Scientist: The target is an FBP domain-containing protein from Leekyejoonella antrihumi, with this sequence: MIPLSENMIRDSFINATRGQTKRAELPDLSAPDWSSLDYFGWPDARRPLLAYVAMEIDDELVCVLLRKPESTSRRRILCAWCQDVHEGDSATFYVAPRAGASGRQGNTIGTVICSDFRCSANARRAPKITEMNSTDDAERQFWINLRVAELRDRSTRFIRQLMRD

The starting design is a 90-residue minibinder: KIIIENTYLPKAGKSPKNAVTYKFEFDPKKPDEKKGEIKIKGGTVNTDKVIEKLRKKLKKAKTPQERDKVMKEAVEDINDLIDKEYKKLQ

This is the structural model for those sequences.
Amino acid sequence: MIPLSENMIRDSFINATRGQTKRAELPDLSAPDWSSLDYFGWPDARRPLLAYVAMEIDDELVCVLLRKPESTSRRRILCAWCQDVHEGDSATFYVAPRAGASGRQGNTIGTVICSDFRCSANARRAPKITEMNSTDDAERQFWINLRVAELRDRSTRFIRQLMRD
Amino acid sequence: KIIIENTYLPKAGKSPKNAVTYKFEFDPKKPDEKKGEIKIKGGTVNTDKVIEKLRKKLKKAKTPQERDKVMKEAVEDINDLIDKEYKKLQ
Repeated sequence: MIPLSENMIRDSFINATRGQTKRAELPDLSAPDWSSLDYFGWPDARRPLLAYVAMEIDDELVCVLLRKPESTSRRRILCAWCQDVHEGDSATFYVAPRAGASGRQGNTIGTVICSDFRCSANARRAPKITEMNSTDDAERQFWINLRVAELRDRSTRFIRQLMRD
Repeated sequence: KIIIENTYLPKAGKSPKNAVTYKFEFDPKKPDEKKGEIKIKGGTVNTDKVIEKLRKKLKKAKTPQERDKVMKEAVEDINDLIDKEYKKLQ
């Protein structure tokens, strides 16, 4: 994805109040390898039950606020986006308000996302033998490309559901 | 209206292909008497009791944080049911 600036992020929230947008704590935006990301996600450093995701949809930046419920899961769960296996607290159930008036009425969507928002790296990892048993580099790269396409489809579909009223 | 969309790998599942994806749409203002079923390898999981418990708890929840917690509890209850039924069907 393109490199993001603070203003780009703060101007792109679809499900947050002006106050929430202003108070959102942003990470170091010079640190990410932007070209390797399908989306950019981060926890709020000052508000541990909040997190955010920024994604390009149809060449427009969309940013969403996520809420983390106050309980911990100790079960093996899949991130709904990259569908990689996580144990312990490596994937988290998040709740997103819907955009606009629907979200203000309390309508929400809940899903599981990698706690560290590392879905792009997870999708690009080398296949395990149980997933693909080939030493051909082109076949292995094709498998990775399919995982990346699936990640983009699933994550985009979730954001589009938040935008629908 | 509340949507829960999740993917869960049963404890007895050996690969990501055994994962169960489910989606529920629930309006706390309207009773839903339809049977809730989740398709798993070799059978289905009935979620009616979890959905009824969710409905009762949502009526009592007064804050967004309370509703979020109830949603997470419902996910945990559903995943427990999936684990139980998946183990039976091994």

Where do they meet?

Colleague: All structures and binding outcomes here are computed rather than measured. The binder's first strand pairs with a target strand, binder I3 and E5 making backbone hydrogen bonds with target T108 and G110. The following loop reaches target R76 and V85. On the binder's second helix, D68, M71, K72 and V75 cover a hydrophobic patch formed by target P69, F93 and V95. Binder D68 and D80 form salt bridges with target R67 and R75, respectively.

Scientist: Can the first trial's binder mutations, D68E and K72S, be regarded as beneficial?

Colleague: No, they are predicted to be detrimental. Binder D68 pairs with target R67, while binder K72 lies against target P69 and F93 and hydrogen bonds to S71. Serine may be too short to replace lysine there, but the variant cannot be placed reliably, so its contacts are unknown. The starting design stays.

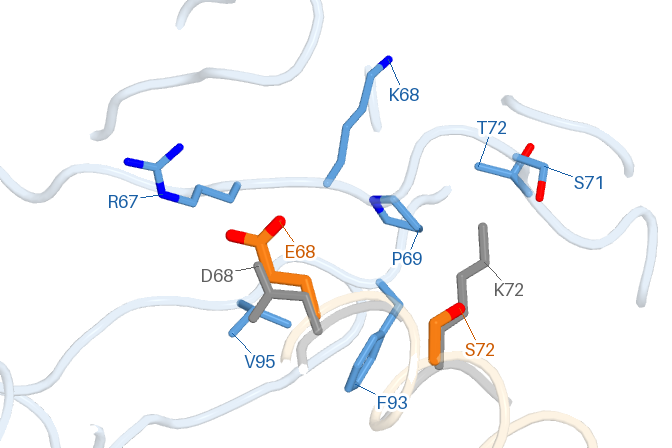
Binder D68E and K72S near target R67, P69, S71 and F93, with old side chains gray, new ones orange and target residues blue. These views use one predicted model apiece and draw its polar contacts as dashes; a bond that most other predictions lack is treated as absent in the text.

Scientist: What is the expected effect of I4L with M71T?

Colleague: Essentially no effect on binding is expected, and neither is kept. Binder position 4 only grazes target G110 with either side chain. At binder position 71, the shorter threonine still touches target F93 but loses V95, a loss that seems tolerable in this pair.

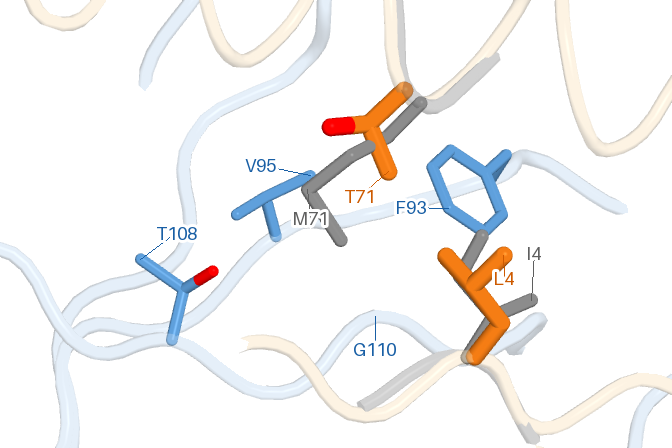
Binder I4L and M71T with target F93, V95, T108 and G110.

Scientist: Is binding preserved, improved or reduced following D68N and K72R?

Colleague: Greatly reduced, the prediction says, so both are dropped. Asparagine removes the charge that binder D68 offers target R67, and arginine puts a broader tip where binder K72 fits against target P69, S71 and F93. Either could matter, but there is no trustworthy model of this complex to consult.

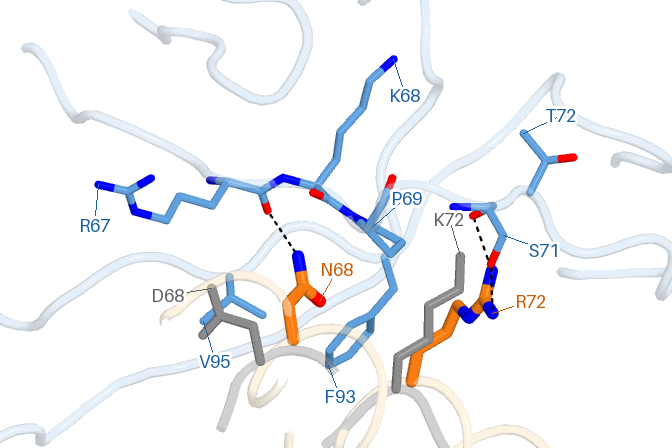
Binder D68N and K72R with target R67, P69, S71 and F93.

Scientist: In which direction do I4Y and K23L shift affinity?

Colleague: Neither direction; predicted affinity is about unchanged, and the starting design stands. Binder Y4 reaches target F93, G110 and T111, far more surface than isoleucine does, while K23L removes only a glancing contact with target Q161. However, binder E5 loses its backbone hydrogen bonds and binder M71 leaves target V95, which may cancel the added packing.

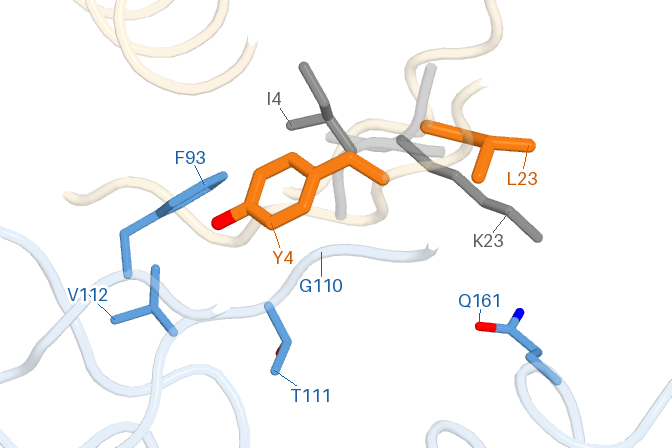
Binder I4Y and K23L with target F93, G110, T111 and Q161.

Scientist: How does the variant with I3T and P16K stack up against the starting design?

Colleague: Ahead of it in predicted binding, so it becomes the best design so far. Binder T3 keeps isoleucine's strand pairing and its contact with target I109. In the binder's loop, P16 hardly reaches the target, whereas K16 hydrogen bonds to the backbone of target Q83 and forms salt bridges with D84 and E131. A long, positive side chain plausibly suits these acids, despite target R125 and R147 nearby, though this trial cannot separate the two mutations.

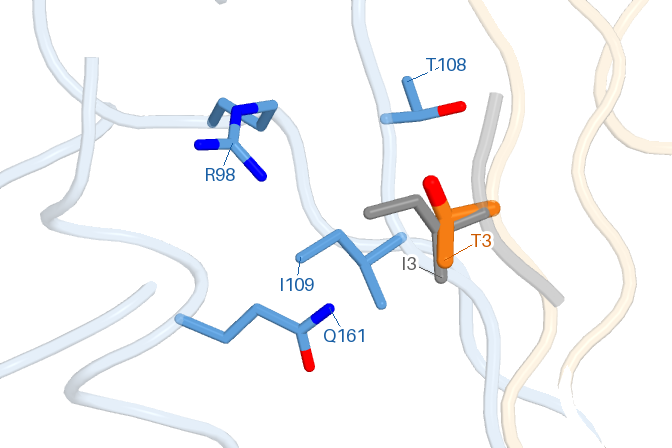
Binder I3T with target R98, T108, I109 and Q161.

Scientist: Does adding E5D and Y8G make a better binder than the best design so far?

Colleague: No, they are predicted to be on par, so neither mutation is kept. Binder D5 retains glutamate's hydrogen bonds to target G110, T111 and Q161, while glycine gives up the contact of binder Y8 with target I77. Binder K16 loses its salt bridges, but binder N6, T7 and L9 gain contacts with target V112, A80 and V85, respectively, perhaps compensating.

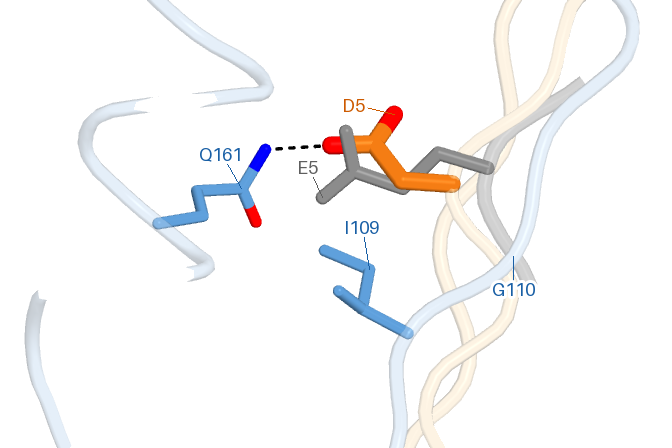
Binder E5D with target I109, G110 and Q161.

Scientist: Can E5F with D68E be regarded as beneficial?

Colleague: No, the pair is predicted to be inconsequential and is left out. Binder F5 trades a hydrogen bond to target Q161 for packing against I109, F158 and Q161, with the backbone pairing intact. Binder E68 keeps the salt bridge to target R67 but leaves P69. The strand seems to accept quite different side chains at binder position 5.

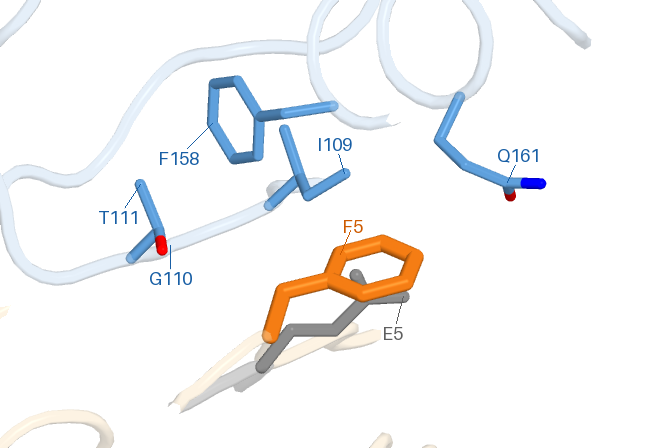
Binder E5F with target I109, G110, T111, F158 and Q161.

Scientist: What effect should I expect from N6K with D68W?

Colleague: They are expected to diminish binding sharply, and are discarded. Binder K6 rests on target F93 and V112, where asparagine has only faint contacts. Binder W68 meets target R67 and P97, giving up the salt bridge and the packing on P69 and V95. The whole binder shifts, gaining backbone bonds to target L78 and R76 but losing the bridge from binder K16 to target D84. Tryptophan may be too bulky for the original arrangement.

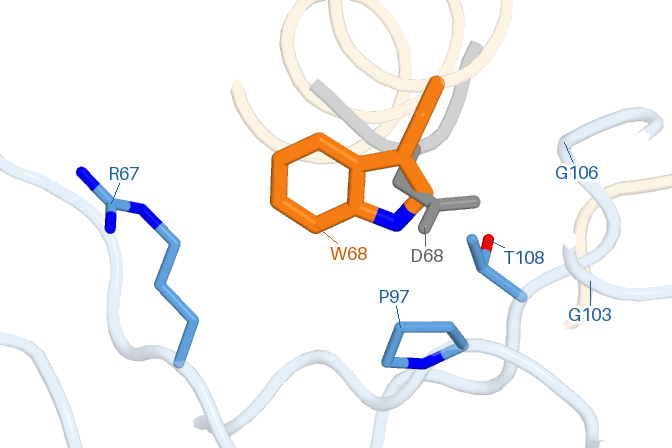
Binder D68W with target R67, P97 and G106, the old binder laid onto the new pose.

Scientist: Is binding preserved, improved or reduced after I2V and D80E?

Colleague: Reduced, in the prediction, so neither carries forward. Binder position 2 only brushes target T108 either way. Binder E80 has the same charge as D80, yet loses the salt bridge to target R75 and finds no stable replacement. Even a conservative mutation can break a contact, though that loss may not be what causes the decline.

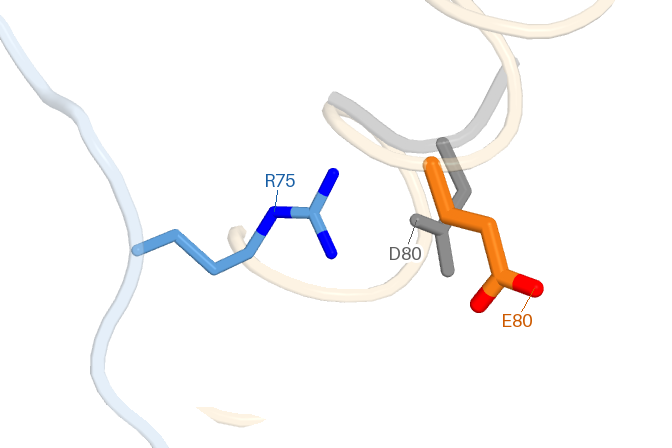
Binder D80E with target R75.

Scientist: Which way do K1Q and D68Y move affinity?

Colleague: Downward; predicted affinity drops, and the pair is set aside. Binder Q1 keeps a backbone hydrogen bond to target N107 but loses the pairing with T108. Binder Y68 still covers target R67, P69 and V95, without aspartate's salt bridge. A looser strand end or an awkwardly large ring could outweigh the new hydrogen bond from binder Q65 to the backbone of target K68.

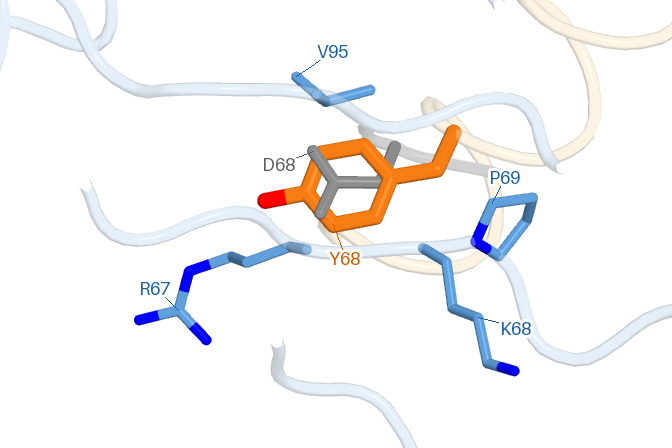
Binder D68Y with target R67, K68, P69 and V95.

Scientist: How does D68E with M71F compare with the best design so far?

Colleague: Behind it in modelled binding, so it is not adopted. Binder E68 still pairs with target R67, and binder F71 touches target F93, but both positions lose target V95. Binder T3 also slips off target I109. Since D68E is tolerated alongside E5F, I suspect the rigid ring fits less well than flexible methionine.

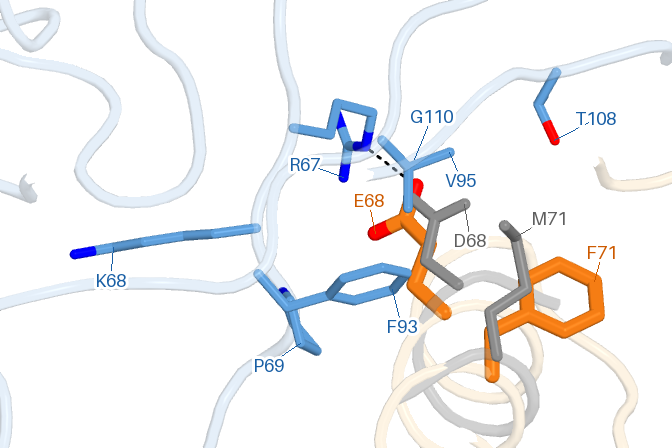
Binder D68E and M71F with target R67, P69, F93 and V95.

Scientist: Is the version with I4Y and K16L a better binder than the best design so far?

Colleague: No, it is predicted to be a much poorer binder, and is dropped. Binder Y4 extends isoleucine's contact with target F93 to G110, T111 and V112. Binder L16 only skims the surface and cannot make lysine's polar contacts with target Q83, D84 and E131. I4Y appears in an earlier neutral pair, so suspicion falls on placing leucine beside charged residues.

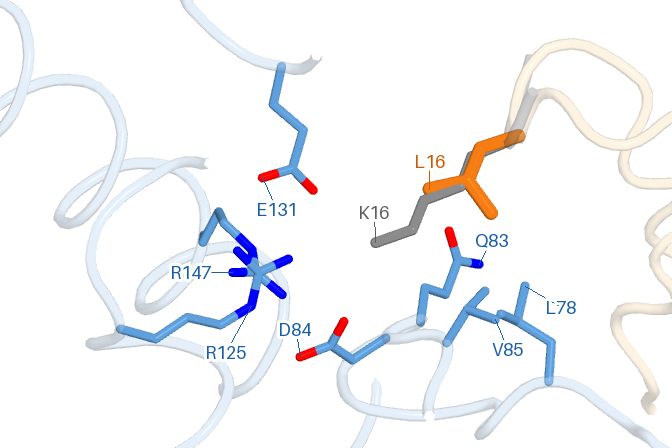
Binder K16L with target L78, Q83, D84, V85 and E131.

Scientist: Can D68I with D80S be regarded as beneficial?

Colleague: Yes, the pair is predicted to be beneficial, and joins I3T and P16K in the best design so far. The salt bridges to target R67 and R75 both disappear, and binder S80 has no lasting contact. Binder I68 still lies against target R67, P69 and V95, while binder P64 and Q65 now settle onto target R67 and L49. A compact hydrophobic side chain may suit this patch better than aspartate, which is costly to take out of water, but neither mutation is tested alone.

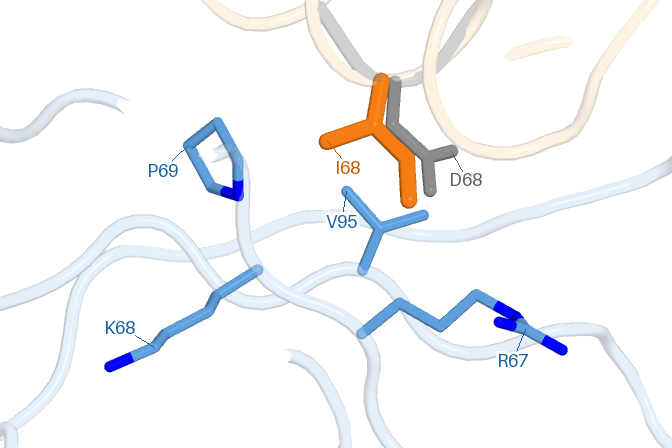
Binder D68I with target R67, K68, P69 and V95.

Scientist: What is the expected effect of K23E with Q65H?

Colleague: They are expected to diminish binding greatly, so neither stays. Binder E23 turns a marginal contact with target Q161 into a hydrogen bond. Binder H65 keeps target L49 and adds E70, but loses glutamine's hydrogen bond to the backbone of target K68. Binder N6 also loses its packing on target V112. These modest changes do not explain so large a drop.

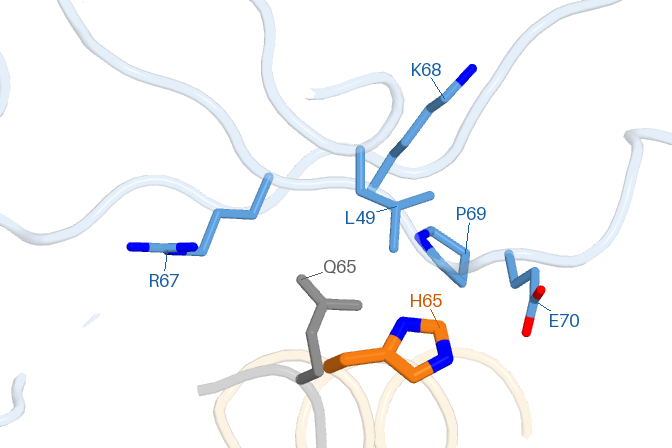
Binder Q65H with target L49, K68 and E70.

Scientist: Is binding preserved, improved or reduced following K1Y and K16R?

Colleague: Predicted binding is greatly reduced, and both are rejected. Binder Y1 keeps lysine's backbone bonds and adds packing against target N107. Binder R16 loses the contacts with target L78, Q83, D84 and E131, yet remains near positive R147. This suggests that charge alone is insufficient, and that lysine's smaller tip fits this mixed-charge site better.

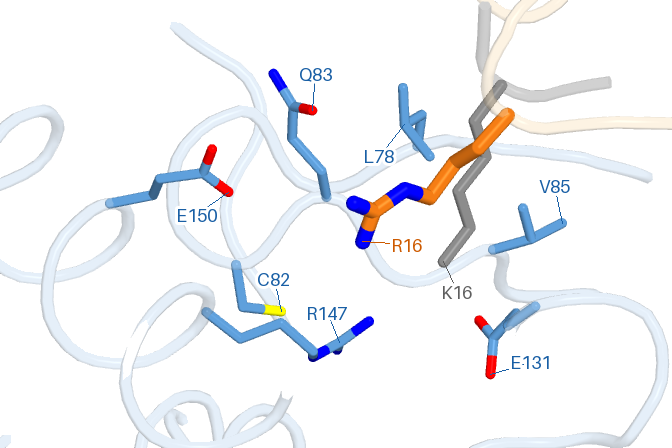
Binder K16R with target L78, Q83, E131 and R147.

Scientist: Which design comes out best overall?

Colleague: The one carrying I3T, P16K, D68I and D80S. It is predicted to bind far better than the start, with a confidently modelled interface: KITIENTYLPKAGKSKKNAVTYKFEFDPKKPDEKKGEIKIKGGTVNTDKVIEKLRKKLKKAKTPQERIKVMKEAVEDINSLIDKEYKKLQ

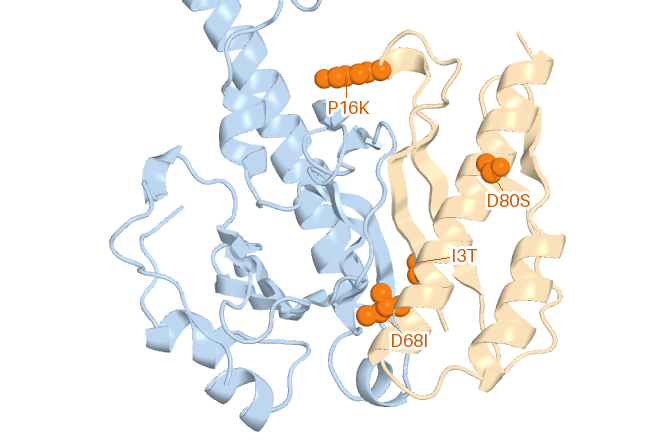
The final complex, with the target pale blue, the binder pale orange and side chains that differ from the start as orange spheres.

Scientist: So what does this target want from a binder?

Colleague: The predictions favor three features, each inferred from paired mutations. The first is backbone pairing from binder positions 1, 3 and 5 to target T108 and G110. Side chains can vary at binder positions 3 to 5, but extra aromatic packing brings no evident gain.

The second is lysine at binder position 16, facing target Q83, D84 and E131. Variants with leucine or arginine fare far worse, although one that keeps lysine and loses its salt bridges holds level.

The third is a helix covering target P69, F93 and V95, with compact, hydrophobic I68, flexible M71, long K72 and small V75 on the binder, and binder Q65 bonding to the backbone of target K68. The salt bridges from binder positions 68 and 80 appear dispensable. The predictions favor avoiding aromatic rings at binder positions 65, 68 and 71, and keeping lysine at 72.